Scientist: The target is a DNA-binding protein from Acanthopleuribacteraceae, possibly just one domain. How does a small helical binder cover its exposed aromatic and aliphatic side chains while satisfying the polar groups around them?

Target: MATKTKKQTKQPFSFDPEEMVWPEVEDSWTEEELLCRKGMFKFSKIKEKLNLTTADLTKISRDALKQNINTYETYGFGKPKGSQYIVRMSLFREFYSEFNQRKDLPTNIDLDQVQTVPKNIKNANLLLELRGYYYLKDICSFSPFRESEENIRNTIRAHEDQEQAKATLGCWYDAGKREFFVDMELFPNWFFSSVWVRN

Starting binder: SRDVFDFIDELFDEIEDIDDVDEAIEELREFLERKRDELDSEDVERIVVEFLFYILKHFDDVSEEHFRIVKRVLREFRRR

Co-folded model of the target and the binder:
């Protein structure tokens, strides 16, 4: 949406006029090549290369609003009225580098070991027979875990070291997959002893 | 005082032949009442959590309502 008019180049951001253009995204660009560009991008054109979702940006925007942070001026992304998210890449690159530290952490799970919950599970009894790694969302489709999913996610996010969360809670966030996981050998004991009893 | 594991063993002996989860929960309540003066809040919490694992392992019909009932028992006795 930004243009190369004189007025737009003098707005509250002291931006290079080249940052007010809308470059075509090349399919051949790597993530790094995209992040090094100048200009404005529609999020729909870049999200897959950056391994991000609209929900990711919406969550960040909600948290930023609580802290009185303008994401467009601070993080380089915003949602104009009647539009999708747009990204000013030069500023977004800095935000993305810090945000993506979770994505750059070693994956603390072997994806070949992540199991699916059998679709015919009728009650919590069968969940406690599960062993190994599962998606948190799949386990939280059952009571009593369902009622505490937000609390569990918040507790995980409070841990700065997700390897520590995995080892002590049996649940953690994997930034590379942008998903929460549980180790069913550990998670039920922590959950019932620390979360369920307090609720 | 006694080791909490002794209480847990005693409870499990009392409920081992019960095949109805509602009866097992009532036995938990009665057990905690009988032991009220010997148990502190941490003991009650540990006993109730171990009981919950027991019924989840040994019964196939534990429901969302049963979790609420057991939580109510926990709250009743933890306040000591």
């Amino acid at each position: 949406m930004a243009t190369k008019t004189k007025k737009q180049t003098k707005q509250p951001f002291s931006f290079d006029p080249e940052e007010m253009v809308w470059p075509e995204v090349e399919d051949s660009w790597t993530e790094e090549e995209l992040l090094c560009r100048k200009g404005m991008f529609k999020f729909s054109k870049i999200k897959e290369k950056l391994n991000l979702t609209t929900a990711d940006l919406t969550k960040i925007s909600r948290d930023a609003l609580k802290q009185n942070i303008n994401t467009y001026e601070t993080y380089g992304f915003g949602k104009p009225k009647g539009s999708q998210y747009i990204v000013r890449m030069s500023l977004f690159r800095e935000f993305y580098s810090e945000f993506n530290q979770r994505k750059d952490l070693p994956t603390n799970i072997d994806l070949d070991q992540v199991q699916t919950v059998p679709k015919n599970i009728k009650n919590a009894n069968l969940l406690l027979e599960l062993r190994g790694y599962y998606y948190l969302k799949d386990i939280c489709s059952f009571s009593p875990f369902r009622e505490s999913e937000e609390n569990i996610r918040n507790t995980i996010r409070a841990h700065e070291d997700q390897e520590q969360a995995k080892a002590t809670l049996g649940c953690w966030y994997d930034a590379g997959k942008r998903e929460f996981f549980v180790d069913m050998e550990l998670f039920p004991n922590w959950f019932f002893s620390s979360v369920w009893v307090r609720n | 005082s006694r080791d909490v594991f002794d209480f847990i063993d005693e409870l499990f002996d009392e409920i081992e032949d019960i095949d109805d989860v509602d009866e097992a929960i009532e036995e938990l309540r009665e057990f905690l009442e009988r032991k009220r003066d010997e148990l502190d809040s941490e003991d009650v919490e540990r006993i109730v959590v171990e009981f919950l694992f027991y019924i989840l392992k040994h019964f196939d019909d534990v429901s969302e309502e049963h979790f609420r009932i057991v939580k109510r028992v926990l709250r009743e006795f933890r306040r000591r």

Colleague: We compare each design with the best so far, the reference. Structures and outcomes alike come from computation, with nothing measured. Residues numbered above 100 are the target's; the rest are the binder's.

Scientist: Start with L52V and L74F. L52, in helix 3, rests on F192 and W196; L74, in helix 4, on V197. Stronger binder, weaker binder or no change?

Colleague: Predicted weaker, with no reliable pose. Valine may reach too little, or phenylalanine may crowd V197.

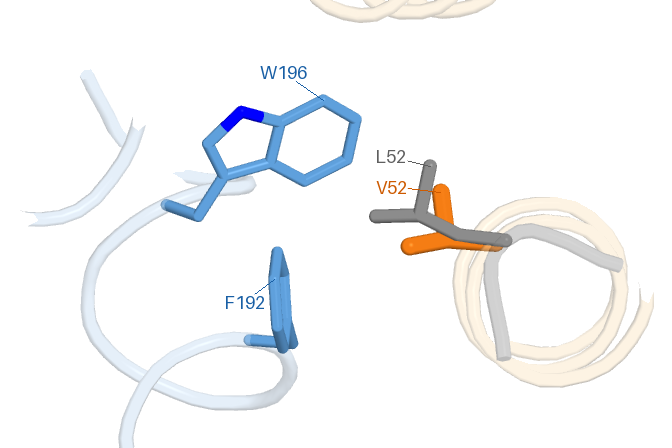
L52V beside F192 and W196, with the old side chain gray, the new orange and the target's residues blue. Here and below, any dashes link polar atoms that lie close in one sampled model; the text counts only contacts that most of the models share.

Scientist: What affinity change is expected from E33N and L52I? E33, in helix 2, has no lasting target contact.

Colleague: A predicted increase, making this the reference. N33 stays clear and I52 keeps both aromatic partners, while L56 gains F192 but loses a backbone hydrogen bond to N125. Isoleucine's shape may fit better, though neither swap is isolated.

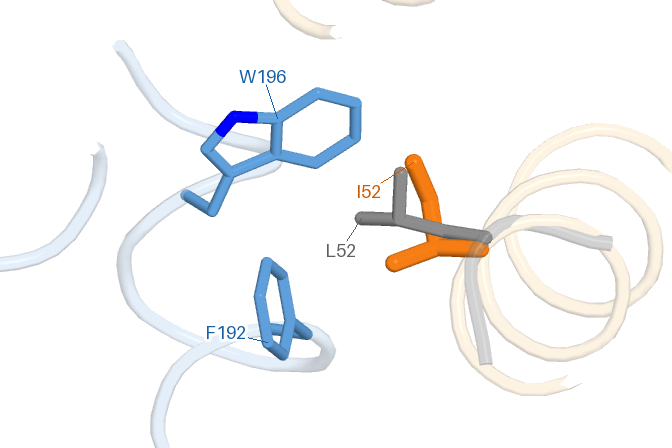
L52I beside F192 and W196.

Scientist: I only want improved binding. Do S63T and V70L qualify? Loop residue S63 is off the interface; V70, in helix 4, grazes W196.

Colleague: They qualify: predicted binding rises, and both carry forward. T63 remains off the interface, while L70 settles against W196, so its longer reach is the likelier cause.

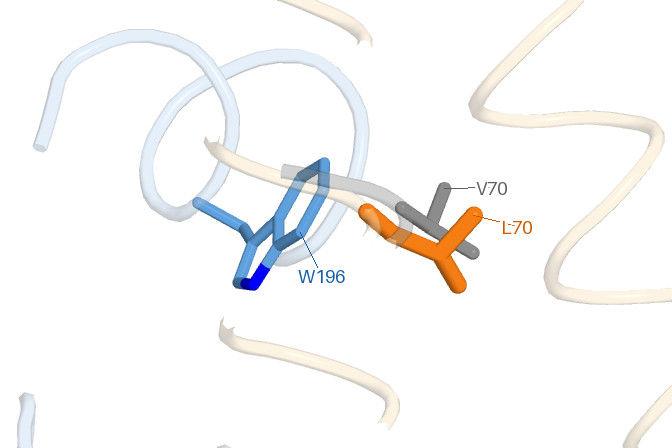
V70L beside W196.

Scientist: V49 lies against F192, and loop residue D61 brushes N123. Does the design with V49L and D61T bind less well?

Colleague: Yes, less well in the prediction. L49 adds S193, T61 brushes N125, and E45 meets V197. Those contacts don't explain the loss.

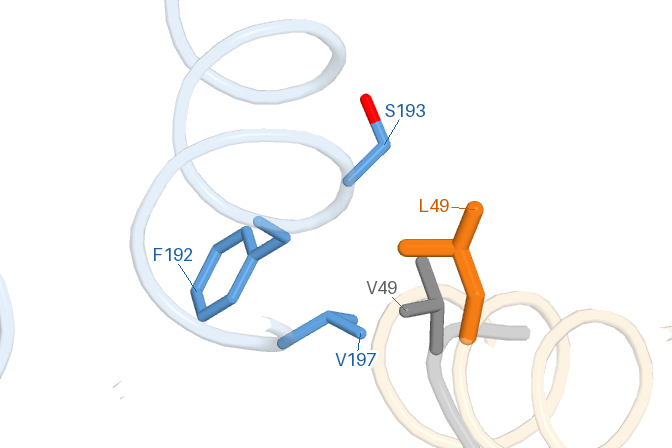
V49L with F192, S193 and V197.

Scientist: Do K71H and R78I damage binding? From helix 4, K71 touches W196 and hydrogen-bonds to the backbones of W196 and N199; R78 bonds to V197's backbone.

Colleague: They do; modelled binding suffers. H71 keeps both bonds, but I78 loses contact. Isoleucine's side chain cannot donate a hydrogen bond, which probably matters here.

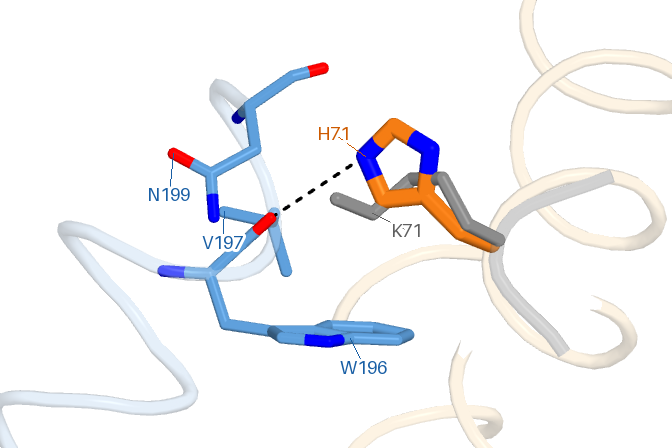
K71H with W196, V197 and N199.

Scientist: Imagine I52L, F59M and D60G together. I52 touches F192 and W196; in the loop, F59 skims N125 and D60's backbone bonds to N123. How would affinity compare?

Colleague: Lower than the reference, as computed. L52 keeps its partners, and the backbones of M59 and V62 bond to N125. But the N123 bond goes, F53 leaves L128 and L56 leaves F192. The cause is unclear.

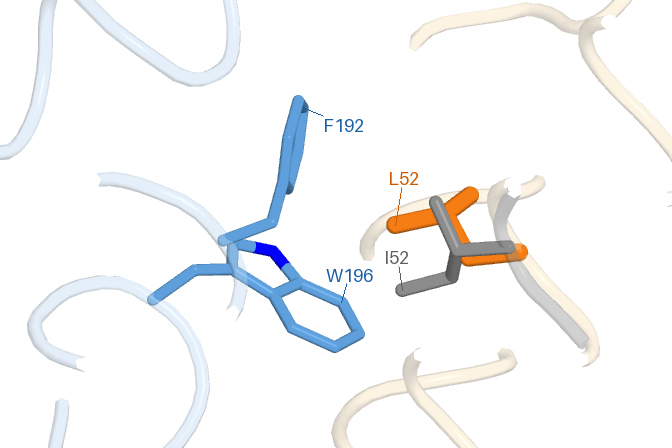
I52L beside F192 and W196, with the old binder laid onto the new pose.

Scientist: Now F59M and D60G with D61P, where D61 brushes N123. Stronger, weaker or unchanged?

Colleague: Predicted stronger, and all three enter the reference. The same contacts are lost, but L56 now joins M59 and V62 in backbone bonding to N125. Glycine's freedom and proline's rigidity may shape the loop for this. Keeping I52, adding P61, or both, separates this design from the previous one.

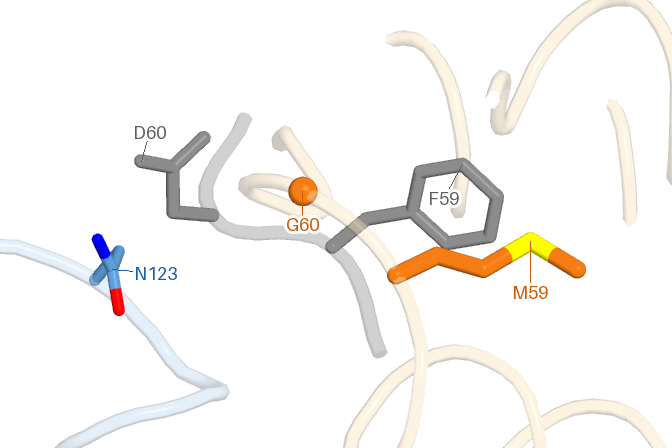
D60G and F59M, with the target's N123.

Scientist: What should we expect from F67L and L74I? F67, in helix 4, nestles among A124, P144 and F192; L74 touches V197.

Colleague: A large decrease in predicted affinity. Both new residues reach W196, but L67 gives up A124 and F192, and M59 and V62 lose their N125 bonds. Leucine probably cannot fill the ring's space.

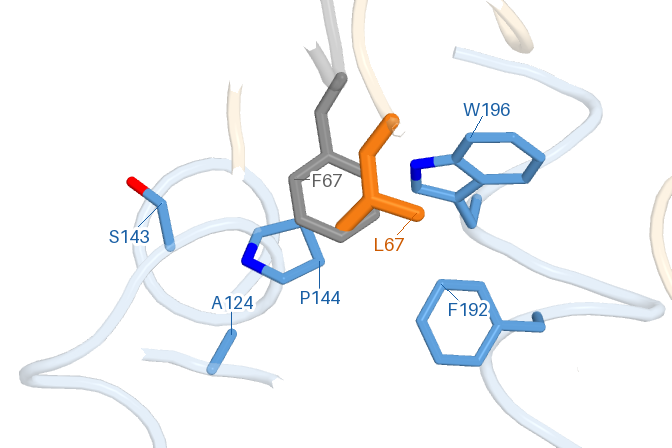
F67L with A124, P144, F192 and W196.

Scientist: F53 covers P188, N189 and F192, while R75 only grazes N199. Do F53Y and R75H count as an improvement?

Colleague: They don't; computed binding falls. H75 stays marginal, and Y53 bonds to N189's backbone but loses P188. The hydroxyl may displace the ring from a better nonpolar fit.

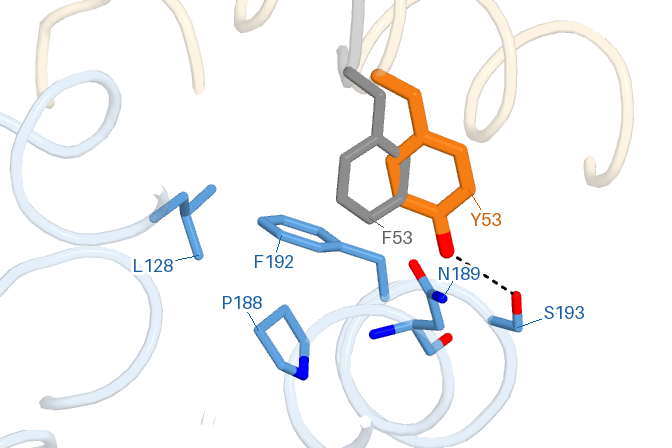
F53Y with P188, N189 and F192.

Scientist: Do K71E and L74I weaken binding? K71 lies along W196 and bonds to its backbone; L74 meets V197.

Colleague: Yes, they are predicted to. I74 adds W196, and E71 bonds to W196 itself. A carboxylate cannot replace lysine as a donor to a backbone carbonyl, though I74 may share the blame.

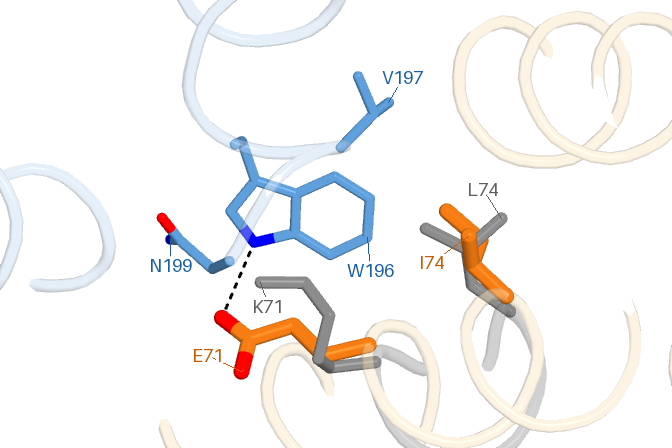
K71E and L74I with W196, V197 and N199.

Scientist: Assess V49F and R75K for damage. V49 sits on F192, and R75 skims N199.

Colleague: Modelled binding suffers badly. K75 still skims N199, while F49 spreads across N189, F192 and S193. As with leucine, extra bulk here may hold the helix away despite adding contacts.

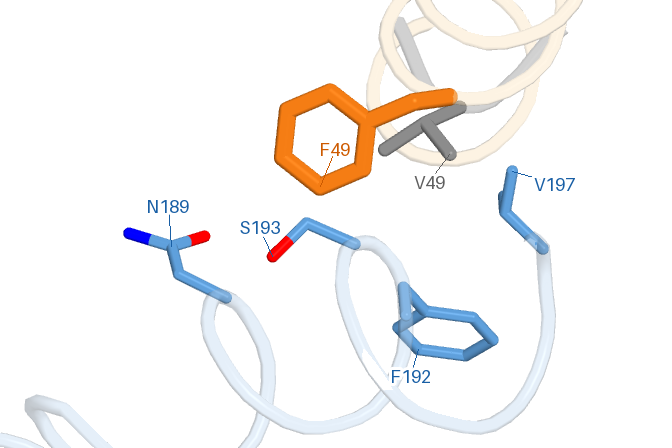
V49F with N189, F192 and S193.

Scientist: Suppose we make E45D and I52K. In helix 3, E45 leans on V197 and I52 on the two aromatics. How does affinity compare?

Colleague: Far lower in the prediction, and no dependable pose emerges. Burying lysine's charge against those rings is the likely problem, though aspartate also has less reach.

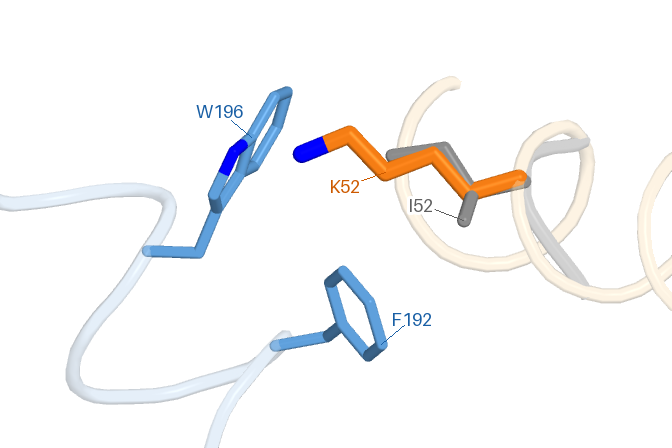
I52K beside F192 and W196, with the variant laid onto the earlier design's pose.

Scientist: Where do E45L and V49Q fall: stronger, weaker or unchanged? The old residues contact V197 and F192, respectively.

Colleague: Much weaker, as predicted. L45 makes only glancing contacts, and Q49 trades F192 for a bond to N189's backbone. K71 gains N199, but V48 loses W196 and R78 its V197 bond. Again, position 49 may lack room.

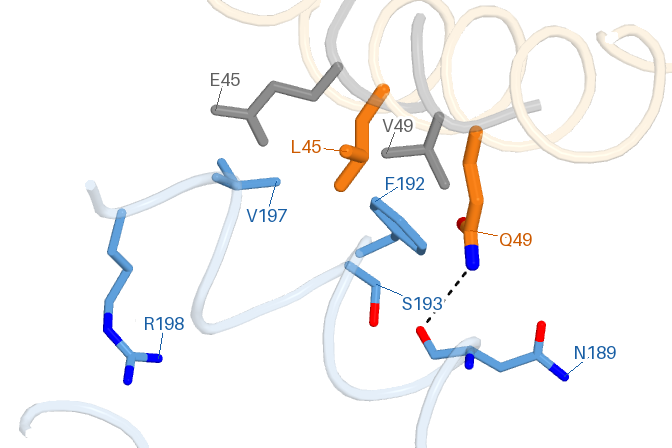
V49Q and E45L with N189, F192, S193 and V197.

Scientist: What change is expected from G60D and E64T? G60 brushes N125. E64, in helix 4, touches S143 and forms a salt bridge with R146, near the like-charged E147.

Colleague: A decrease in computed affinity. D60 stays peripheral, T64 bonds to S143 but forfeits the salt bridge, and F67 loses A124. The bridge may outweigh the nearby repulsion, or the loop may need glycine.

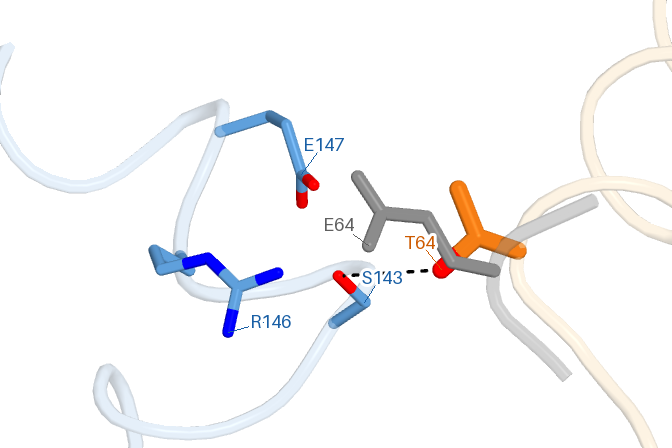
E64T with S143, R146 and E147.

Scientist: Would E45T and L70I make the cut? E45 meets V197, and L70 meets W196.

Colleague: No; predicted binding is about flat, so the reference stays. Both keep their partners, and K71 adds N199. These positions seem to tolerate some reshaping.

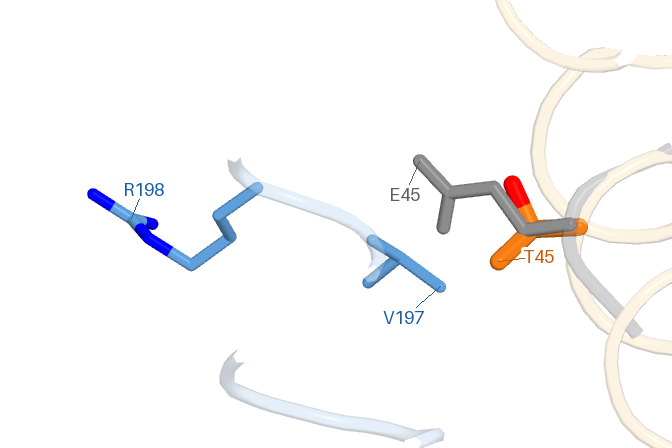
E45T beside V197 and R198.

Scientist: With I52 on F192 and W196, and K71 bonded to W196's backbone, does making I52M and K71R reduce binding?

Colleague: Yes, sharply in the model. M52 keeps both partners, and R71 forms a salt bridge with E147, but the backbone bond goes and the pose shifts. Arginine may pull the binder out of register, or methionine may fit less snugly.

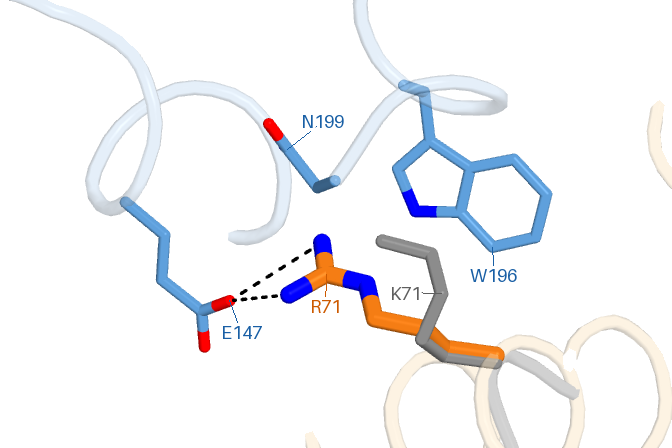
K71R with E147, W196 and N199, with the old binder laid onto the new pose.

Scientist: Which design is best overall?

Colleague: The one carrying E33N, L52I, F59M, D60G, D61P, S63T and V70L. Its predicted binding far exceeds the start's, with a confidently modelled interface.

Final binder: SRDVFDFIDELFDEIEDIDDVDEAIEELREFLNRKRDELDSEDVERIVVEFIFYILKHMGPVTEEHFRILKRVLREFRRR

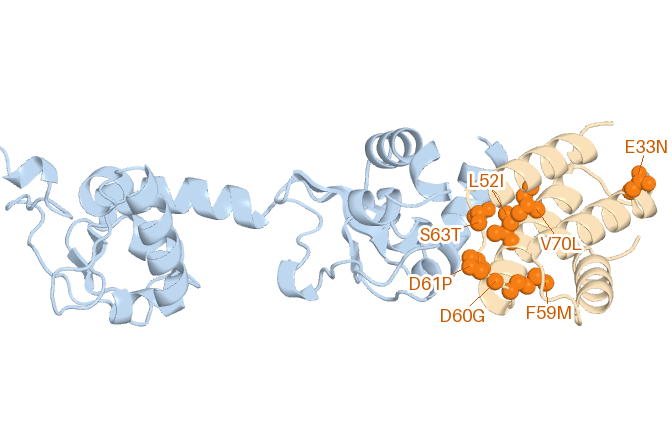
The whole final complex, target pale blue and binder pale orange, with side chains that differ from the start as orange spheres.

Scientist: So what does this target want?

Colleague: The predictions favor close nonpolar cover of F192, W196 and V197: small valines at 48 and 49, isoleucine at 52, phenylalanines at 53 and 67, and leucines at 70 and 74, with isoleucine apparently tolerated at 70. Around that core, they favor backbone bonds from 56, 59 and 62 to N125, glutamate at 64 facing R146, and K71 and R78 donating to the target's backbone.

Since the swaps came in groups, individual preferences are inferences. The predictions argue against bulk at 49, charge at 52, losing the ring at 67, and trading an existing fit for a new hydrogen bond or salt bridge.